A binder at this site on CheD, a probable chemoreceptor glutamine deamidase from unclassified Lachnospiraceae, has to satisfy mixed chemistry. The surface is mostly loop, with methionines, isoleucines and exposed backbone lying close to lysine and arginine side chains, so greasy, polar and charged groups all need partners within a small area. The structures are predicted, and every verdict on binding is computed from them rather than measured.

The target sequence is: MATFTISELESMIVVNMGDYKTARGEKKLMTKDLGSCIGVALRDPHTGVGGLLHVMLPYHSTTNKEHFVAAKYADTGLDEMISSLVQQGAKRNHLVAKIAGGAHMIRCEQIPESSDISSRNVNAVKQKLAELQIPLLASDVGEYFPRTVVFEPGSGTFRILTPGKAERTI

The starting binder is: FKLLLKALGGKEFKDFLEKYKNADDKDRDDMSDELIDIYFDVDKDGSHSKEVYDGIEKFIKDNDLDKSQVIVLKLLLDFIKGQL

Computed backbone of the complex, before any changes:
């Protein structure tokens, strides 16, 4: 299991499910337990401003709510994080993306993997990035194992940690 | 979230599971997304995650659910596990 020391955790910004955080430079953003969820990393390479979003669901509910959390959904979460990054000095047309997650955590013959919630999340994130004209530089999606990710906005390094597997950097 | 915990085995929860059982694939996707969405609106900070997790596991064990109903509950459990 990808386990961090207390010192490491204190030096990282933790992004919870259905949330996003932003940082710059060498400050690291971390989110754990990406099963069906997607970790979306955005940054402006020129300023070193970036963010990490933990998407739970592909689209915001058609049921109107008085209040909803935009970061829970691929479509609204990306818009919200981009607005925050721009407010912090990122240039909208400089943003680039990397993503990870979307594992098939519930394997069931009755639900094709091509249409399960994991695939729907991956597709929604990719579709939204394409609509926004944000290049997707790398992805580590699908498969059958949970991922923990660590993103450093200044370098663009996106580390992927999975128990029993060698760490990957994309 | 007290309502969500009381709803385990309640009428609304059982109505949801019955509707899910009879739904087509598109409606099932919408309903599973809605279930996950509603749960995490109620328990945003995860303060009841362990209690709800255990309650759902017991509910699956104690009731004669069909495969589709078990699958949607296991999907919810997978999301809750991320908060444990």
């Amino acid at each position: 299991m990808a386990t961090f020391t207390i010192s490491e955790l204190e030096s990282m910004i933790v992004v919870n499910m259905g949330d996003y955080k932003t940082a710059r430079g060498e400050k690291k953003l971390m989110t754990k337990d990406l099963g069906s969820c997607i970790g979306v990393a955005l940054r402006d390479p020129h300023t070193g401003v970036g963010g990490l979003l933990h998407v739970m669901l592909p689209y915001h509910s058609t049921t109107n709510k008085e209040h909803f959390v935009a970061a829970k959904y691929a479509d609204t979460g990306l818009d919200e994080m981009i607005s925050s990054l721009v407010q912090q000095g990122a240039k909208r047309n400089h943003l680039v993306a990397k993503i990870a997650g979307g594992a098939h955590m519930i394997r069931c013959e009755q639900i094709p993997e091509s249409s399960d919630i994991s695939s729907r999340n991956v597709n929604a994130v990719k579709q939204k990035l394409a609509e926004l004209q944000i290049p997707l530089l790398a992805s580590d999606v699908g498969e059958y194992f949970p991922r923990t990710v660590v993103f450093e906005p200044g370098s663009g390094t996106f580390r992927i940690l999975t128990p029993g597997k060698a760490e990957r950097t994309i | 979230f007290k309502l969500l915990l009381k709803a385990l085995g309640g009428k609304e929860f059982k109505d949801f599971l019955e509707k899910y059982k009879n739904a087509d694939d598109k409606d099932r996707d919408d309903m599973s997304d809605e279930l996950i969405d509603i749960y995490f609106d109620v328990d945003k900070d995860g303060s009841h995650s362990k209690e709800v997790y255990d309650g759902i596991e017991k509910f699956i064990k104690d009731n004669d659910l069909d495969k589709s109903q078990v699958i949607v509950l296991k999907l919810l459990l997978d999301f809750i596990k991320g908060q444990l």

The binder meets the target through helix 3, which presents acidic and hydrophobic side chains, and helix 5, which presents mainly hydrophobic ones. All mutations are in the binder, and each candidate is built on the best design so far and compared with it.

The first candidate is D37N+G82E. Binder D37 forms salt bridges with target K65 and K72, hydrogen-bonds to Y73 and lies against L57, while binder G82 only grazes the target. Predicted binding is much weaker. The binder shifts, N37 keeps a hydrogen bond to target K72 but no salt bridge, and E82 settles against target M17 and D33. Losing the charge at 37 is a plausible cause, though placing one acid beside another could also contribute.

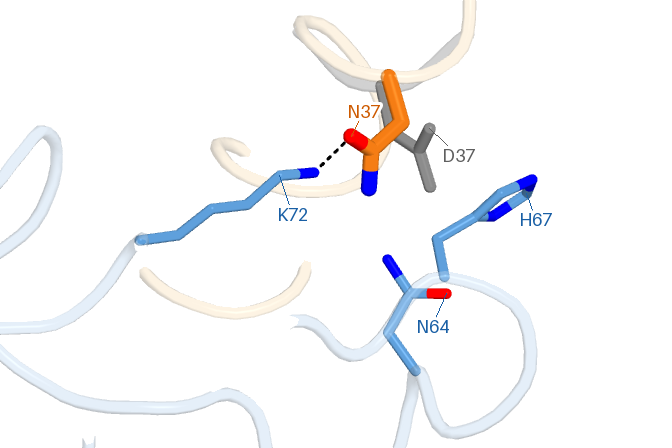
D37N near target N64, H67 and K72, with the old binder laid onto the new pose, the old side chain gray, the new one orange and target residues blue. Here and below, any dashes link polar atoms that lie close in one sampled model; the text counts only contacts that most of the models share.

K67->L replaces a lysine that just brushes target Q110. The mutation is predicted to be harmless, with no gain, and is not kept. Leucine makes the same glancing contact, which suggests a peripheral position. The pose does move, and binder D33 loses its salt bridge to target R120 at no apparent net cost.

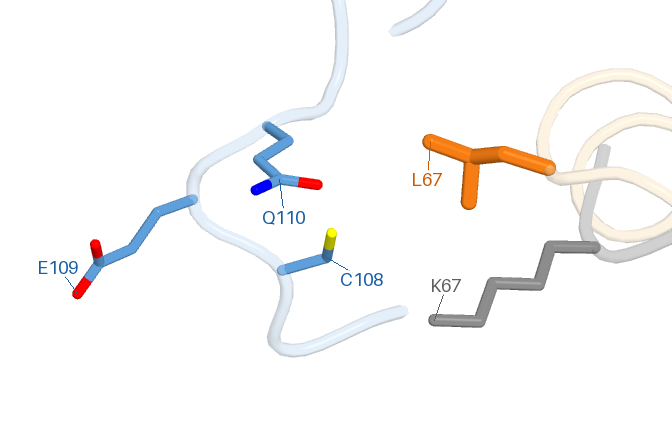
K67L beside target C108, E109 and Q110.

In S32E+D33E, the serine being replaced is barely within reach of target R120, while the aspartate pairs with that arginine and rests on L57. The candidate comes out behind in the prediction. Both glutamates form salt bridges with R120, and E33 also reaches target P58 and I117. The added contacts do not explain the loss, although neighboring acids may compete for the same arginine.

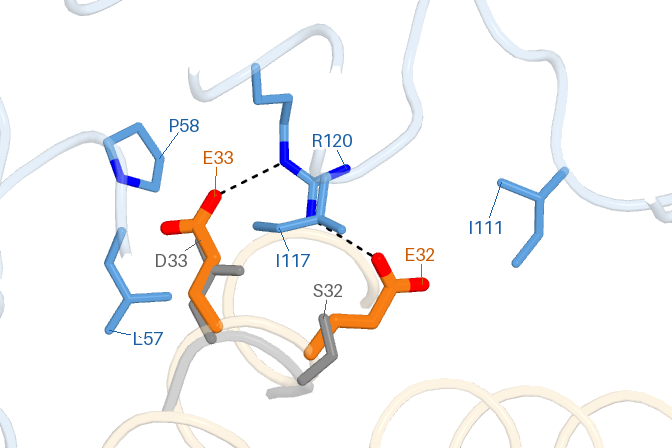
S32E and D33E with target L57, P58, I111, I117 and R120.

K74->Y puts an aromatic ring where lysine makes only faint contact with target I106. It is predicted to destabilize the complex. Tyrosine does lie against target M105 and I106, but the binder moves, and helix 3 loses contacts with target R120 and L57. Much the same losses accompany the neutral K67->L, so the cause is unclear.

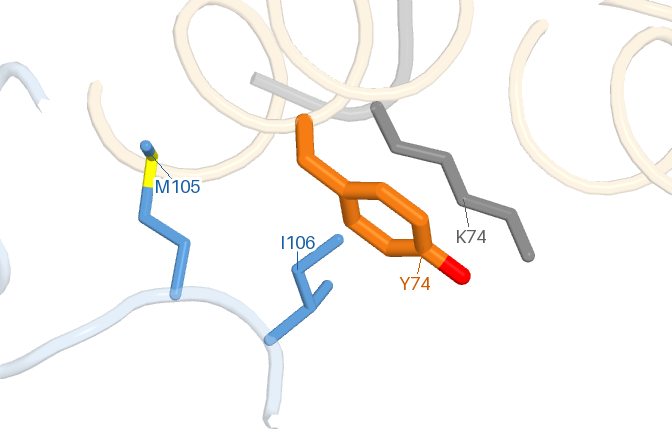
K74Y next to target M105 and I106.

D37->H changes only the aspartate that engages target K65, K72 and Y73. Predicted binding is far weaker. Histidine turns to target H67, and in the shifted pose binder D33 takes over K72 and Y73 while binder F40 leaves target M56. A bulkier, largely neutral ring seems unable to stand in for a small carboxylate between lysines.

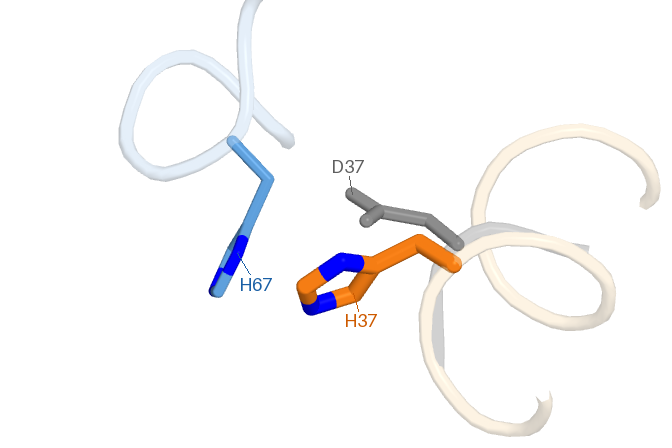
D37H and target H67, with the old binder laid onto the new pose.

K81->E reverses the charge of a residue with no consistent target contact. This is expected to hurt. The glutamate ends up at the edge of the target's D33, and the binder's own D33 moves from target R120 to K65 and K72. Repulsion from the target's aspartate may play a part, but the contact is too slight to be sure.

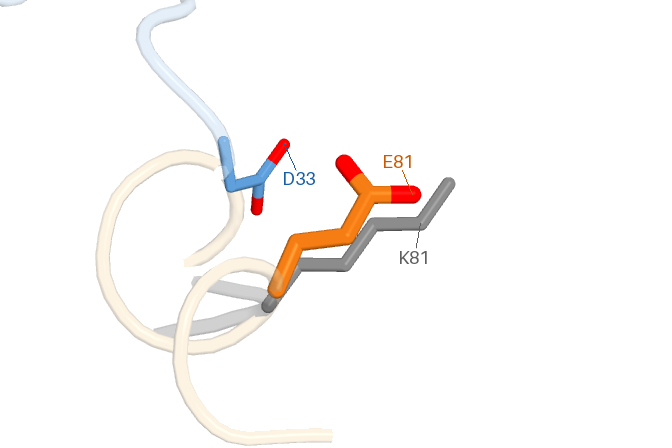
K81E near target D33.

F40->M swaps the ring that sits on target M17 and M56 for a flexible chain. Predicted binding is weaker. Methionine keeps M56 and reaches target L57 and K72, but gives up M17 as the pose shifts. A flat, rigid ring probably covers the methionine patch better.

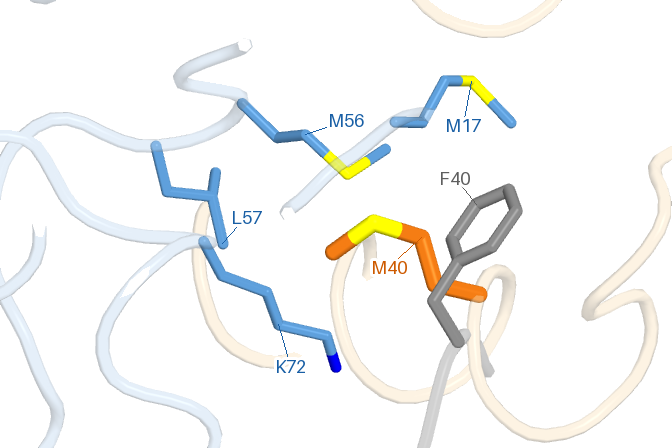
F40M among target M17, M56, L57 and K72.

D37A+F79W alters both helices, removing the acid that pairs with target K65 and K72 and enlarging the phenylalanine nestled among target S36, C37, M56 and I117. The candidate falls far behind in the prediction. No reliable pose emerges, so there are no new contacts to read. Lost charge pairing, an oversized ring or both could be responsible.

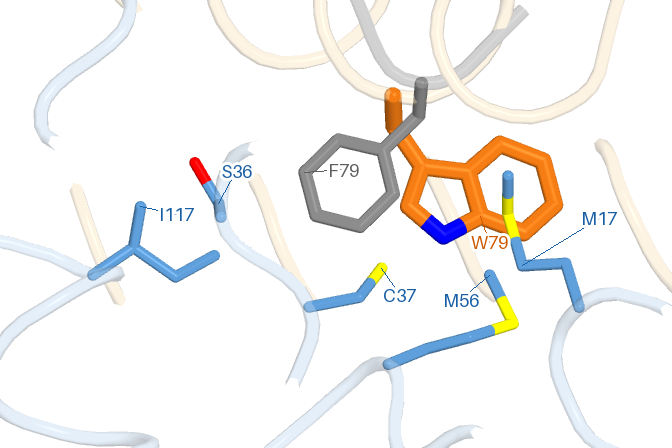
F79W with target M17, S36, C37, M56 and I117, the variant laid onto the earlier design's pose.

D33->G removes the side chain that touches target L57 and pairs with R120. It is predicted to be very harmful. The binder slides, G33 makes a backbone hydrogen bond to target K72, and binder I36 and D37 both leave L57. Since the R120 salt bridge can be lost harmlessly, the extra damage may come from lost packing and from glycine loosening the helix.

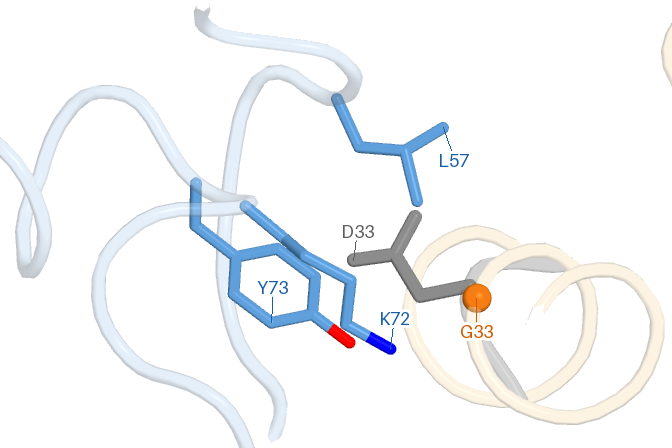
D33G with target L57, K72 and Y73, the old binder laid onto the new pose.

F40->Y adds a hydroxyl to the ring lying on target M17 and M56. The prediction puts it behind. Tyrosine keeps both methionines and hydrogen-bonds to the backbone of target M17 and G18, but binder D37 loses its packing against target L57 and Y73 and a backbone hydrogen bond to K72. Accommodating the hydroxyl apparently costs more nearby than it earns.

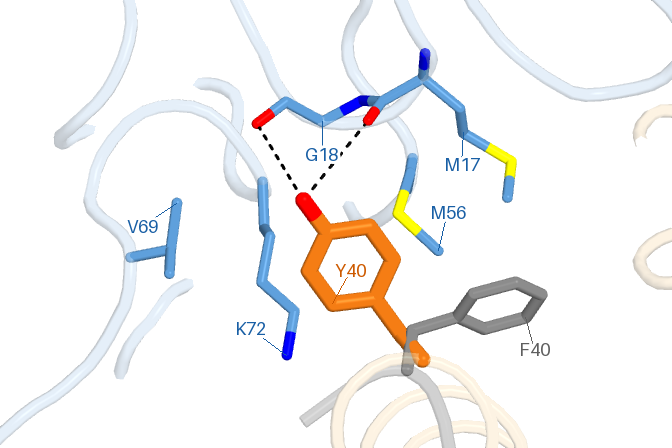
F40Y with target M17, G18, M56, V69 and K72.

F40M+F79P replaces both phenylalanines that meet on target M56. The pair is predicted to destabilize the complex severely. In the displaced pose, M40 hardly reaches target M17, and P79 touches M17 and M56 but no longer C37 or I117. The drop exceeds that of F40->M alone, plausibly because proline removes another ring and also distorts helix 5.

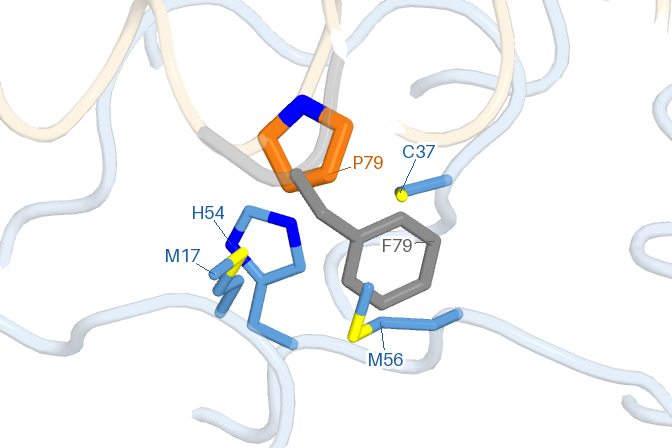
F79P with target M17, C37, H54 and M56, the old binder laid onto the new pose.

L75->N puts a polar amide in place of a leucine that contacts target I106 and I117. Predicted binding is stronger, and this becomes the best design so far. Asparagine stays against I117 and hydrogen-bonds to the backbone of target S115 and I117. The binder also resettles, bringing its D33 onto target P58 and its I36 onto I117. A polar group may suit this exposed backbone better than leucine does, though the new pose could matter as much.

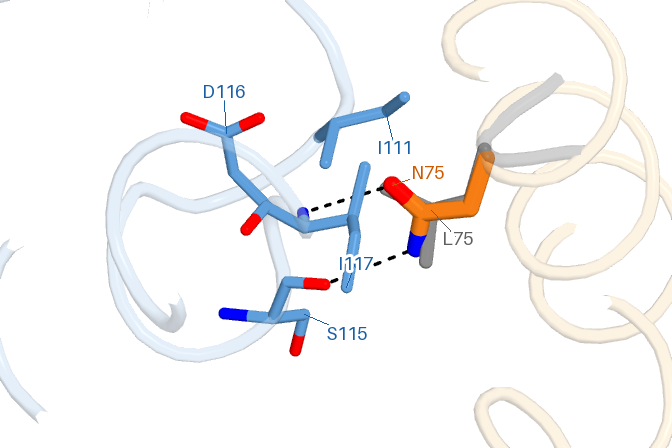
L75N with target I111, S115, D116 and I117, the old binder laid onto the new pose.

N75->H replaces that asparagine, with its links to the backbone of target S115 and I117. Predicted binding is essentially unchanged, and N75 stays. Histidine lies against target I111 and makes none of those hydrogen bonds. They are evidently not indispensable, and different packing may make up for them.

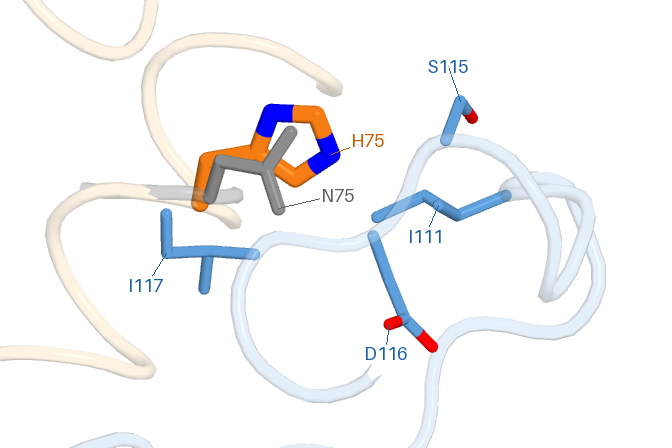
N75H beside target I111, S115, D116 and I117.

D33W+D37M exchanges the acids paired with target R120 and K72 for large hydrophobic residues. This is expected to hurt a great deal. Tryptophan spreads over target L57, P58, Y59 and R120, and methionine over M56, L57 and K72, but the salt bridges at both positions are gone. Broader packing seems a poor substitute for charge here, although the mutations cannot be judged separately.

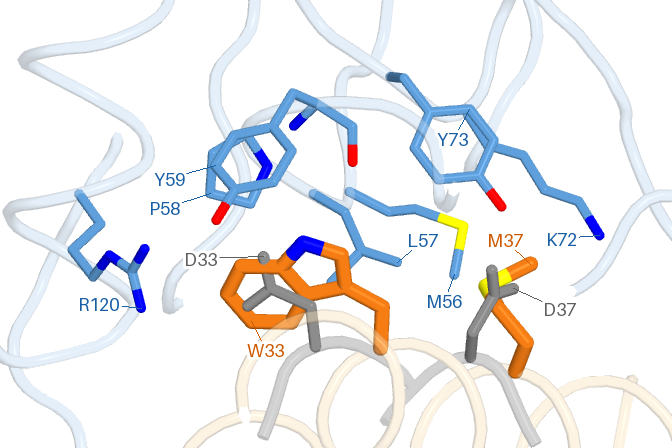
D33W and D37M with target M56, L57, P58, Y59, K72, Y73 and R120.

L77Q+D78G acts on residues that both touch target I106. In the current pose, binder D78 also hydrogen-bonds to the backbone of target M105 and I106, and sits close to the like charge of D116. The candidate is level in the prediction and is not kept. Q77 retains I106, while G78 almost loses contact. Relief from repulsion may offset the missing hydrogen bonds.

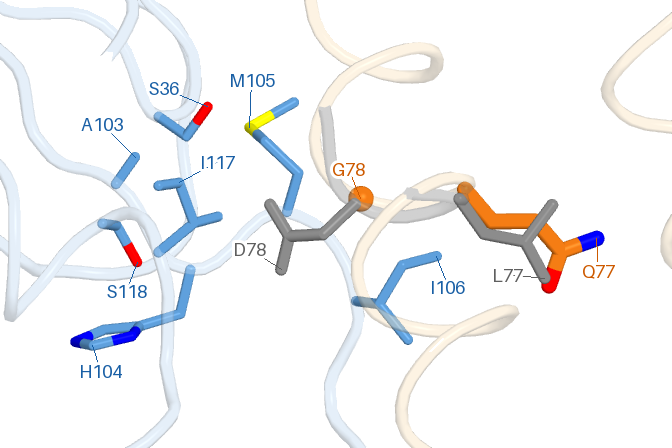
L77Q and D78G near target H104, M105, I106 and I117.

F79->L shrinks the ring that now rests on target M17, C37 and M56. Predicted binding weakens sharply. Leucine only skims target C37, M56 and their neighbors, and binder F40 and D78 lose contacts too. Being hydrophobic appears insufficient here without the reach and shape of phenylalanine.

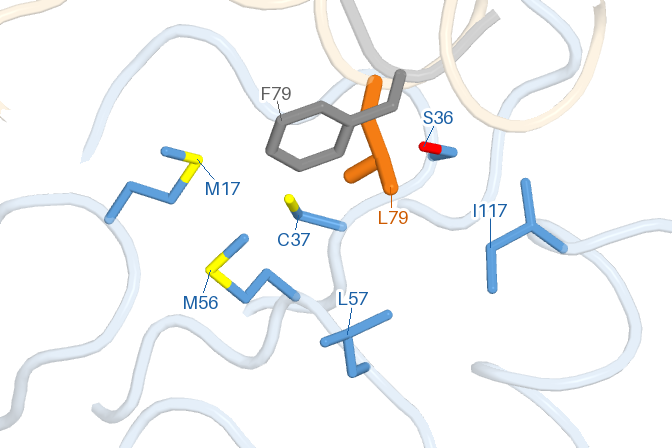
F79L among target M17, S36, C37, M56, L57 and I117.

K74F+D78Q replaces a lysine at the fringe of target I106 and I111, together with the aspartate near target D116. It comes out ahead in the prediction and becomes the best design so far. F74 lies on target C108 and I111, a different patch from the one tyrosine found earlier. Q78 keeps a hydrogen bond to the backbone of target M105 and adds one to D116, and binder K81 now also bonds to the M105 backbone. Both the new packing and the conversion of a repulsion into a hydrogen bond make chemical sense, but neither mutation is tested alone.

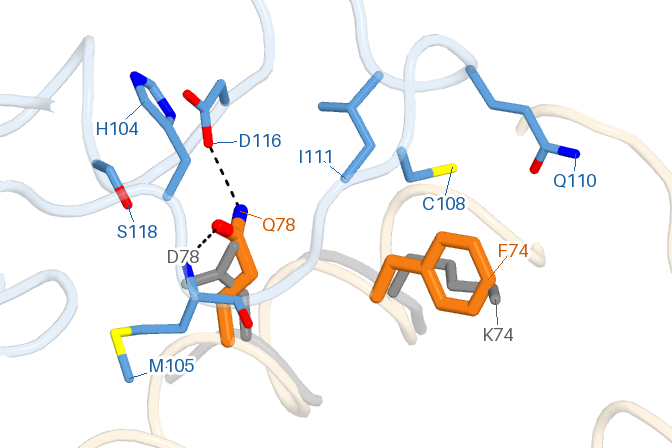
K74F and D78Q with target M105, C108, I111 and D116.

I36->L moves the branch point of a side chain that touches target L57 and I117. The change is predicted to be harmful and is not kept. Leucine touches the same residues, so the contacts offer no explanation, though a subtle difference in fit is possible.

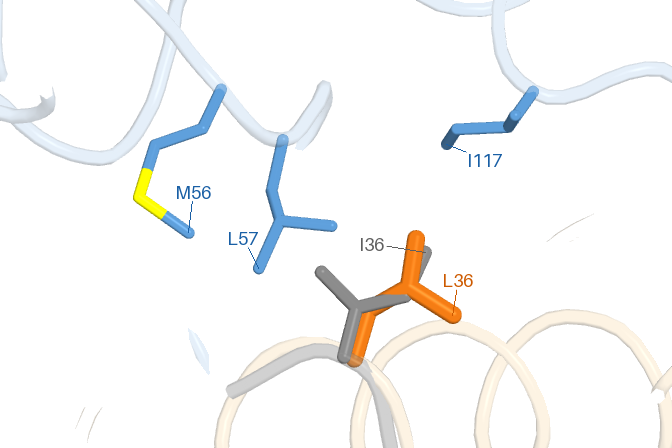
I36L with target M56, L57 and I117.

The best design overall carries K74F+L75N+D78Q. It has a confidently modelled interface and far stronger predicted binding than the starting binder.

Its sequence is: FKLLLKALGGKEFKDFLEKYKNADDKDRDDMSDELIDIYFDVDKDGSHSKEVYDGIEKFIKDNDLDKSQVIVLFNLLQFIKGQL

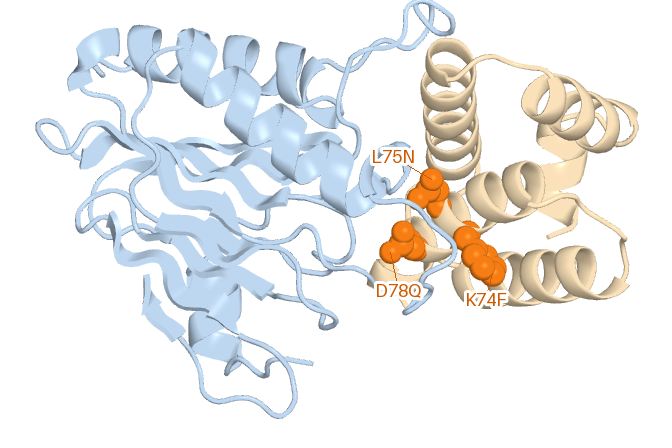
The whole final complex, with the target pale blue, the binder pale orange and the side chains that differ from the start shown as orange spheres.

For this target, the predictions favor short acids on helix 3, with binder D37 facing target K72 and Y73 and binder D33 facing target L57 and R120. Beside them they favor a closely fitted hydrophobic core: phenylalanines at binder positions 40 and 79 over target M17 and M56, and isoleucine at 36 against target L57 and I117. Along helix 5, they favor asparagine or histidine over leucine at 75, and the combination of phenylalanine at 74, on target C108 and I111, with a neutral amide at 78, near target D116.

They disfavor replacing either short acid, trimming either core ring, adding a hydroxyl at 40 and placing an acid at 81. Extra contacts alone are a poor guide, since several candidates gain them and still come out behind in the prediction.